The starting design is an 86-residue minibinder set against a bacterial NADPH-dependent FMN reductase-like domain-containing protein.

Target sequence: MSLPKIGIVIGSTREGRFGDKVADWIHGLASQRSDLEFEIVDLRDYPLPLYDEPVPPIYQPATHEVAQRLSARMAGLDGYIFITAEYNHAPTGAIKNAIDYLFPELGRKPAAFVGYGGVGGARAVEQLRLILVELRVAPLRDAVHIGLAELLGIREGKTFSDYEYLSRSAETMLDELAWWVRTLREGRNNQ

Starting binder: GDEEKAAALAVMRAFGMEYNPELDDDDDEDDDDFSEDVQNRRMFKYLLDMFRRLKKASGGKATAGDLQRQLEREMAVIIKEVYREQ

This is the structural model for those sequences.
């Protein structure tokens, strides 16, 4: 029985994104675990057109080759950590557009969240929870929020390890994710 | 000192953050929730550190009011840059 595979989704694509630093940090912490495997899913690698499929993904696979690659990648994972900035009170357009191509791939899998921004990406994360419920995902309570004080400190040369409370939040999130991903994978396998 | 705290709180108020360090319960060992109080506590600590660093750089000659105004100007610039970098 293989370890559950978690996709760490980098939800922004702009030049100079902070999401690179967040993903490196989370992957570094997560890679120390022996109960889960982790992969980076970088949306830059999936240059999706704005959603234009003639039939919703619940009824038909996407026609774009890039969307098919994303679909296959997401389908092969047992759970997700979505890393998102907060653009205009919401998740990034990139992450929402990617999700619009998906439905059967995500069902009955857990999702955890790492938000960042002036208010820790709190509003973006709340909206993602609602969006993912529609796709039959189990969005988790425990999250990491990287707020303005941490963003300022890191810009000035501090590292994520200088903020012990962020590491504690990440550990709590990962522990919860481990329970949910094992439980839900067992549930899917017993269907 | 007390002037550093007062300056930090004044800067926080200038950016719409309300915080009372005497009412903050930071003894909760299992509080993983992200809240306005948590965000404000973290910002307060950041501003105290920045005030202290600026005061040291001035050789102790800048007034608390001068340092407060300098922090407000720097915060406005840096916040813009942080949002640009997201």
């Amino acid at each position: 029985m293989s370890l559950p595979k978690i996709g760490i989704v980098i939800g922004s694509t702009r030049e100079g994104r902070f999401g690179d630093k967040v993903a490196d940090w989370i992957h570094g912490l997560a890679s120390q675990r022996s109960d889960l495997e982790f992969e980076i899913v970088d949306l830059r690698d999936y240059p999706l057109p704005l959603y234009d499929e003639p039939v919703p993904p619940i009824y038909q696979p996407a026609t774009h080759e890039v969307a098919q690659r994303l679909s296959a990648r997401m389908a092969g994972l047992d759970g997700y950590i979505f890393i998102t900035a907060e653009y205009n009170h919401a998740p990034t357009g990139a992450i929402k557009n990617a999700i619009d191509y998906l439905f059967p791939e995500l069902g009955r899998k857990p999702a955890a969240f790492v938000g960042y921004g002036g208010v820790g990406g709190a509003r973006a994360v709340e909206q993602l929870r609602l969006i993912l419920v529609e796709l039959r995902v189990a969005p988790l309570r425990d999250a990491v929020h990287i707020g303005l004080a941490e963003l300022l400190g890191i810009r000035e040369g501090k590292t994520f390890s200088d903020y012990e409370y962020l590491s504690r939040s990440a550990e709590t999130m990962l522990d919860e994710l481990a329970w949910w991903v094992r439980t839900l994978r067992e549930g899917r396998n017993n269907q | 000192g007390d002037e550093e705290k007062a300056a930090a709180l004044a800067v926080m108020r200038a950016f719409g953050m309300e915080y009372n360090p005497e009412l903050d319960d930071d003894d909760d060992e299992d509080d993983d929730d992200f809240s306005e109080d948590v965000q404000n506590r973290r910002m307060f600590k950041y501003l105290l550190d920045m005030f202290r660093r600026l005061k040291k750089a001035s050789g102790g000659k800048a007034t608390a009011g001068d340092l407060q105004r300098q922090l407000e100007r720097e915060m406005a610039v840096i916040i813009k840059e942080v949002y640009r970098e997201q």

The binder's second and third helices lie against a target helix carrying Leu148, Ala149, Leu152, Arg155 and Glu156. Binder Phe34 rests on target Val119, Gly120 and His145, while the binder's C-terminus reaches target Arg14. All structures and binding outcomes here are computed; none comes from measurement. Each mutant is built on, and compared with, the best design so far, called the incumbent.

## Position 78

Would I78L leave binding unaffected? Prediction: no, binding would rise.

Binder Ile78, in the third helix, packs against target Leu152. Leucine only grazes Leu152, Arg155 and Glu156, but binder Val82 gains contact with target Leu148. The benefit may come from leucine suiting a helix and letting its neighbours settle. This mutant becomes the incumbent.

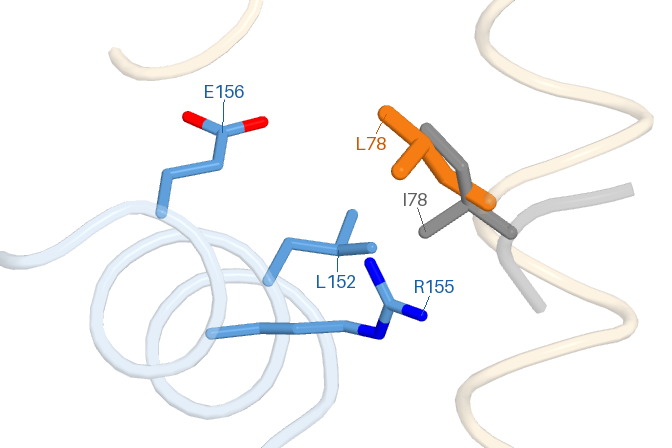
I78L beside target Leu152, Arg155 and Glu156, with the old side chain gray, the new one orange and target residues blue. These views use one predicted model apiece and draw its polar contacts as dashes; only those that persist from model to model count as bonds in the text.

## Positions 32 and 81

What happens to binding when the binder carries D32E/E81Y? Prediction: it probably stays level.

The loop substitution at 32 gives up a salt bridge to target Arg141 but also escapes the like charge of target Asp142. Binder Tyr81 still leans on target Arg155, without glutamate's salt bridge. Losses and gains may cancel, and the incumbent stays.

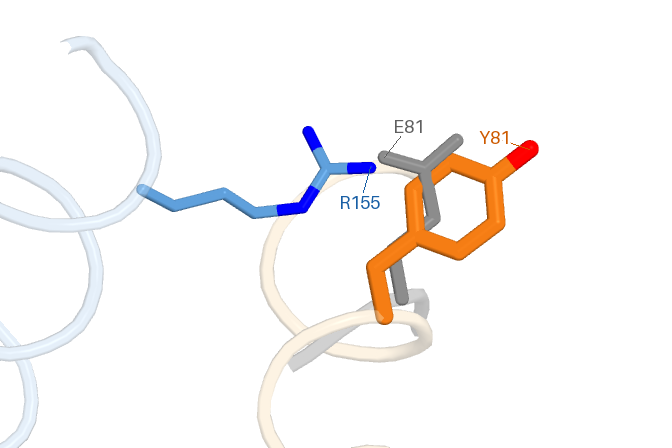
E81Y next to target Arg155.

## Positions 39, 78 and 86

Will Q39Y/L78R/Q86W let the binder engage more strongly? Prediction: no, less strongly.

Binder Tyr39 adds packing on target Val119, Gly120 and His145, and the terminal Trp86 on target Arg14 and Tyr87. However, binder Arg78 puts positive charge beside target Arg155, the pose shifts, and binder Glu85 loses its salt bridge to Arg155. Repulsion plausibly outweighs the added packing. The mutant is dropped.

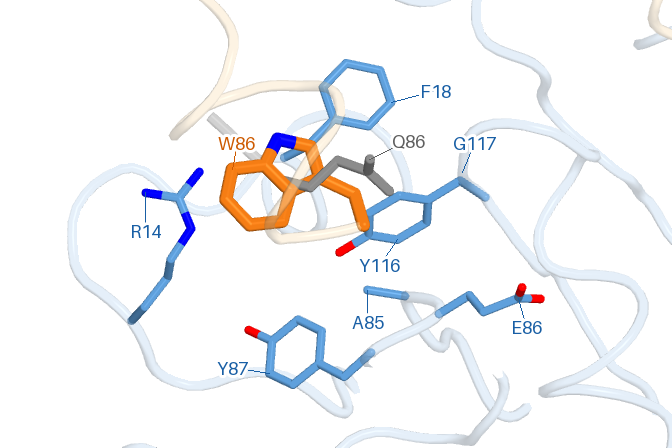
Q86W among target residues including Arg14, Glu86 and Tyr87.

## Positions 42 and 78

Could R42Q/L78R weaken the interaction? Prediction: yes, it likely weakens it severely.

Binder Arg42, in the second helix, normally lies against target Tyr165. Glutamine is shorter, and Arg78 again risks repelling target Arg155. The mutant has no reliable modelled placement, so its contacts cannot apportion blame. The incumbent stands.

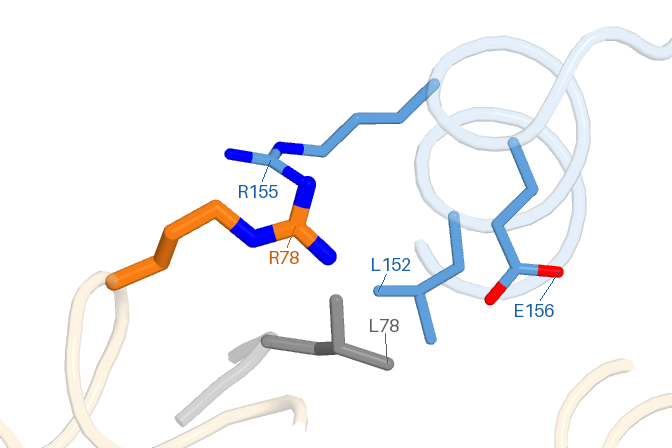
L78R near target Leu152, Arg155 and Glu156, with the mutant overlaid on the earlier design's pose.

## Positions 46 and 74

Is it true that Y46Q/E74R would make no difference? Prediction: no, binding would rise sharply.

Binder Tyr46 packs on target Leu152 and Glu156, hydrogen-bonding to the latter. Gln46 instead covers Ala149 and Leu152 and hydrogen-bonds to target Tyr163. Where binder Glu74 had no lasting contact, Arg74 forms a salt bridge with Glu156, and binder Met50 now packs on Leu152 and Glu156.

Although binder Asp33 and Arg53 lose salt bridges, the smaller residue and reversed charge seem to fit well together. Both substitutions enter the new incumbent.

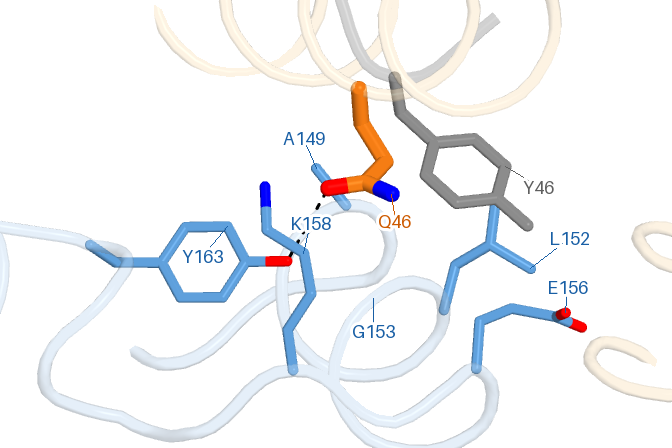
Y46Q surrounded by target Ala149, Leu152, Glu156 and Tyr163.

## Positions 42 and 43

How does binding respond to R42N/M43S? Prediction: it probably deteriorates drastically.

Binder Arg42 and Met43 cover target Tyr165, Leu148 and Ala149. Short polar replacements presumably leave that patch uncovered, though no dependable pose emerges to confirm it. Neither substitution is kept.

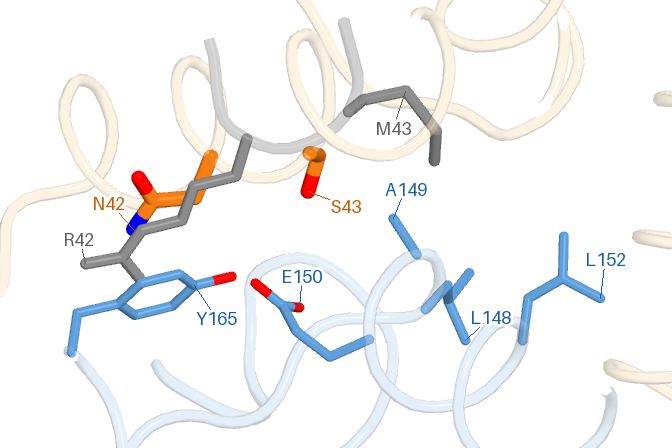
R42N/M43S near target Leu148, Ala149, Leu152 and Tyr165.

## Position 72

Will E72M tighten the binder's hold? Prediction: no, it binds about as strongly.

Neither glutamate nor methionine at this third-helix position keeps contact with the target, so the added hydrophobic surface appears to go unused. The incumbent is unchanged.

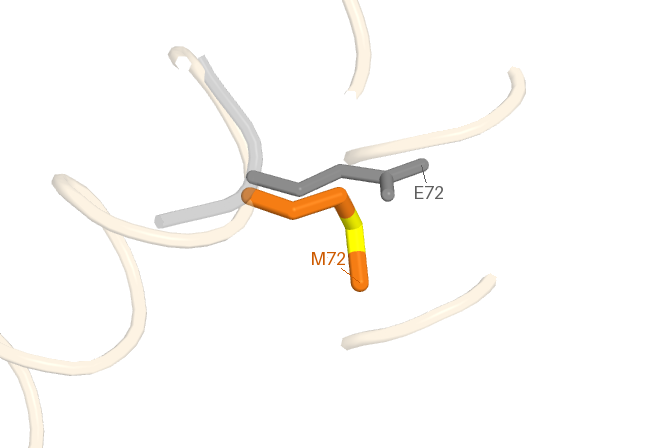
E72M, with no target residue close enough to draw.

## Positions 29, 43 and 49

Could E29Y/M43Y/D49S loosen the complex? Prediction: yes, it likely weakens binding greatly.

Binder Tyr29 loses glutamate's faint contact with target Arg168, and Ser49 reduces a salt bridge with target Lys158 to a hydrogen bond. Binder Tyr43 touches target Leu148 and Leu152 but leaves Ala149, while binder Gln46 and Met50 come off Leu152. The rigid ring may disturb packing that flexible methionine allows. The mutant is discarded.

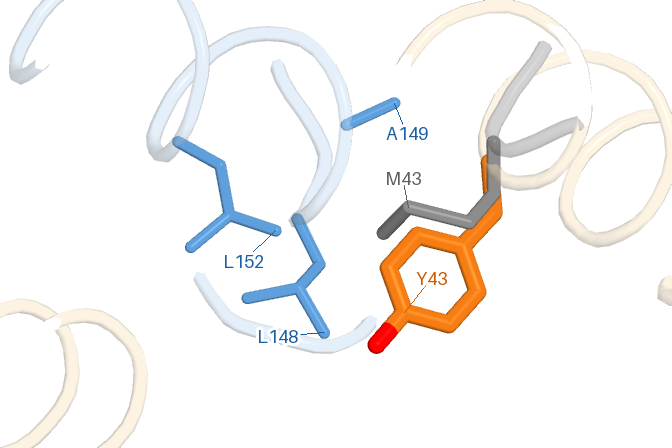
M43Y against target Leu148, Ala149 and Leu152.

## Position 77

Would V77A leave binding as it is? Prediction: yes, essentially unaffected.

Valine and alanine alike only brush target Arg155, so trimming this third-helix side chain seems to cost little. Binder Leu78 picks up contact with Arg155 without evident benefit, and Val77 stays.

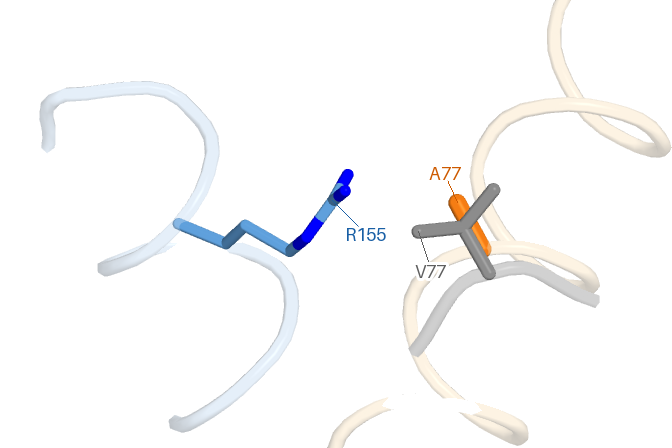
V77A beside target Arg155.

## Positions 29, 43 and 79

What does E29D/M43R/I79F do to binding? Prediction: it probably deteriorates steeply.

Binder Asp29 still skims target Arg168, and Phe79, like isoleucine, packs on target Leu148. Binder Arg43 hydrogen-bonds to the backbone of target Gly118 and retains Leu148 but loses Ala149. A charge on this hydrophobic patch may be costly, though the bulkier Phe79 could also contribute. The incumbent remains.

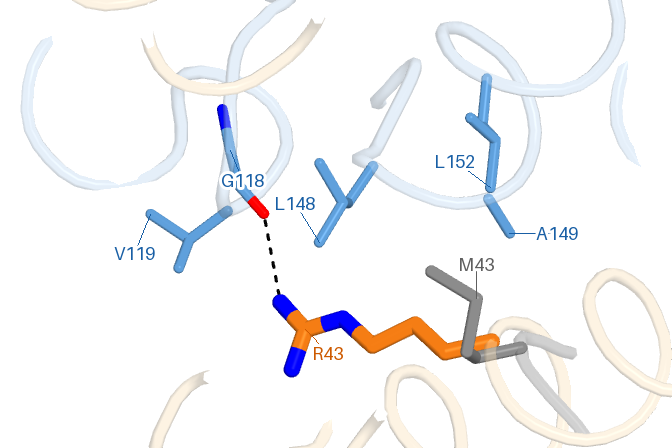
M43R near target Gly118, Leu148 and Ala149.

## Positions 49 and 56

Will D49E/K56R strengthen binding? Prediction: no, it stays about the same.

Binder Glu49 preserves the salt bridge to target Lys158 and adds some packing with its longer chain. Position 56 stays clear of the target either way. Both second-helix substitutions conserve charge, which may explain the tie, and the mutant is not adopted.

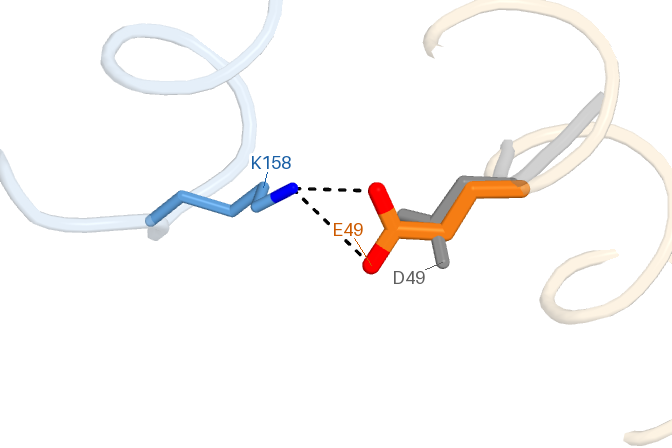
D49E facing target Lys158.

## Positions 38 and 50

Could V38Q/M50R weaken the interaction? Prediction: yes, likely by a wide margin.

Binder position 38 makes no stable contact before or after. Arg50 trades methionine's packing on target Leu152 and Glu156 for a salt bridge to Glu156. The pose moves, separating binder Gln46 from target Leu152 and Tyr163, and binder Asp49 from target Lys158. New salt bridges from the binder's acidic loop apparently cannot compensate. The incumbent holds.

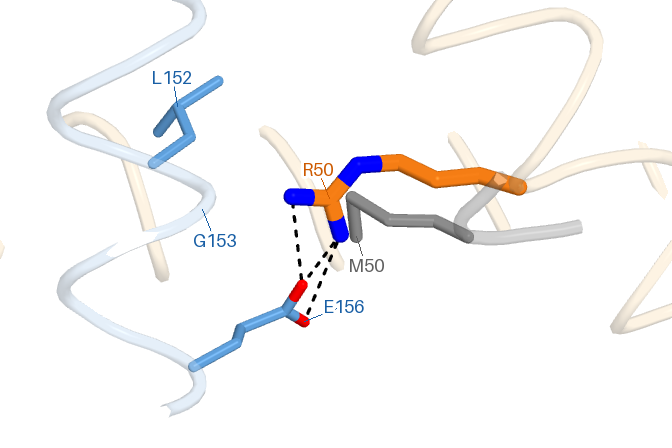
M50R near target Leu152, Gly153 and Glu156.

## Positions 30, 49 and 50

Is it true that D30N/D49E/M50I would leave binding unaffected? Prediction: no, binding would rise.

Binder Ile50 keeps methionine's packing on target Leu152 and Glu156, Glu49 both pairs with and packs on target Lys158, and position 30 stays out of contact. Binder Arg53 regains its salt bridge to Glu156, and Gln46 reaches target Gly153. Since D49E earlier came with a tie, compact, hydrophobic Ile50 is a plausible contributor, but it is not tested alone. All three pass into the new incumbent.

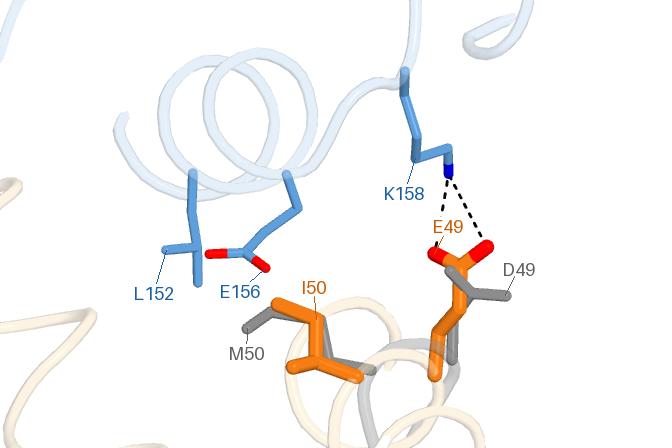
M50I and D49E alongside target Leu152, Glu156 and Lys158.

## Position 29

What happens to binding with E29F? Prediction: it probably stays level.

Binder Glu29 only just reaches target Arg168, and phenylalanine finds no steady partner. Binder Asp32 also loses its salt bridge to target Arg141, suggesting that this loop contact matters little. Glu29 is retained.

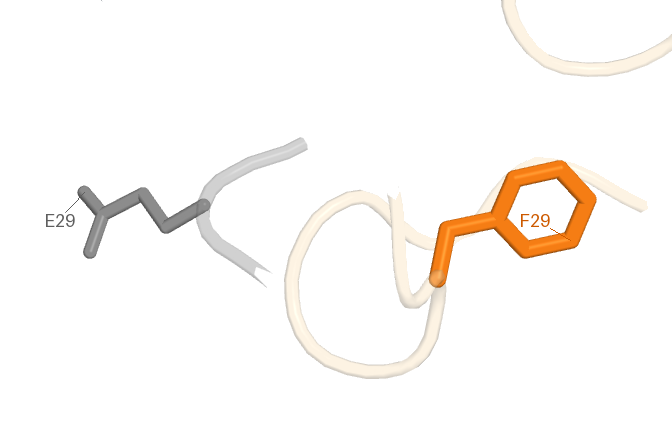
E29F, with the old binder overlaid on the new pose and no target residue near enough to draw.

## Positions 46, 49 and 85

Will Q46M/E49V/E85P let the binder engage more strongly? Prediction: no, less strongly.

Binder Met46 touches target Gly153 and Lys158 but gives up Ala149, Leu152 and the hydrogen bond to Tyr163. Binder Val49 cannot form a salt bridge with Lys158. Near the C-terminus, Pro85 merely grazes target Asn88, whereas glutamate paired with target Arg14, hydrogen-bonded to the Phe18 backbone and packed on Phe18 and Tyr116. Any of these losses could matter, and the mutant is set aside.

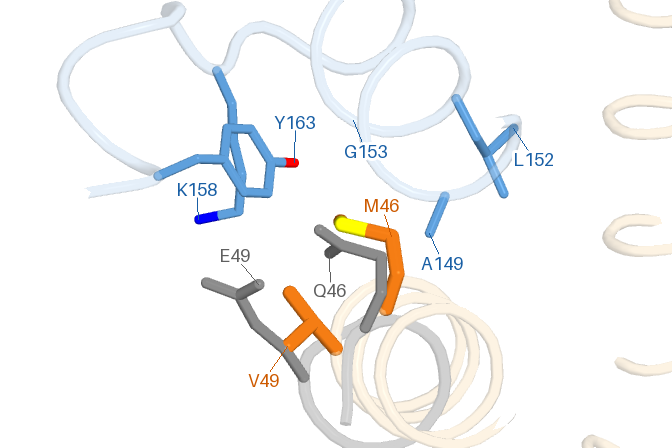
Q46M and E49V among target Leu152, Gly153, Lys158 and Tyr163.

## What this target wants

The best design carries D30N/Y46Q/D49E/M50I/E74R/I78L and is predicted to bind far better than the start, with a confidently modelled interface.

Final binder: GDEEKAAALAVMRAFGMEYNPELDDDDDENDDDFSEDVQNRRMFKQLLEIFRRLKKASGGKATAGDLQRQLERRMAVLIKEVYREQ

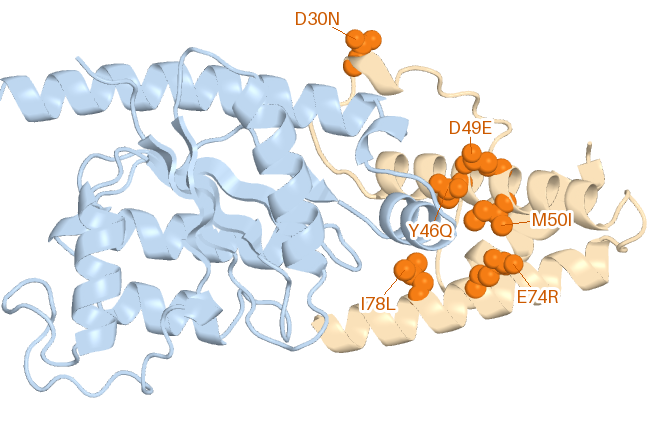
The final complex, with the target pale blue, the binder pale orange and side chains that differ from the start as orange spheres.

The predictions favor aliphatic side chains over target Leu148, Ala149, Leu151 and Leu152, supplied by binder Met43, Ile50, Leu78, Ile79 and Val82. Alongside, binder Arg42 rests on target Tyr165, Phe34 covers the target's Val119 loop, and Gln46 combines packing with a hydrogen bond to target Tyr163.

Around that core, the favored designs match charges: binder Arg53 and Arg74 meet target Glu156, while binder Glu49, Glu81 and Glu85 meet target Lys158, Arg155 and Arg14 respectively, though the Glu81 bridge looks dispensable.

The predictions discourage arginine at binder positions 43, 50 and 78, serine or tyrosine at 43, and shortening Arg42, although each appears only alongside other substitutions. Single changes at the peripheral binder positions 29, 72 and 77 bring no predicted gain.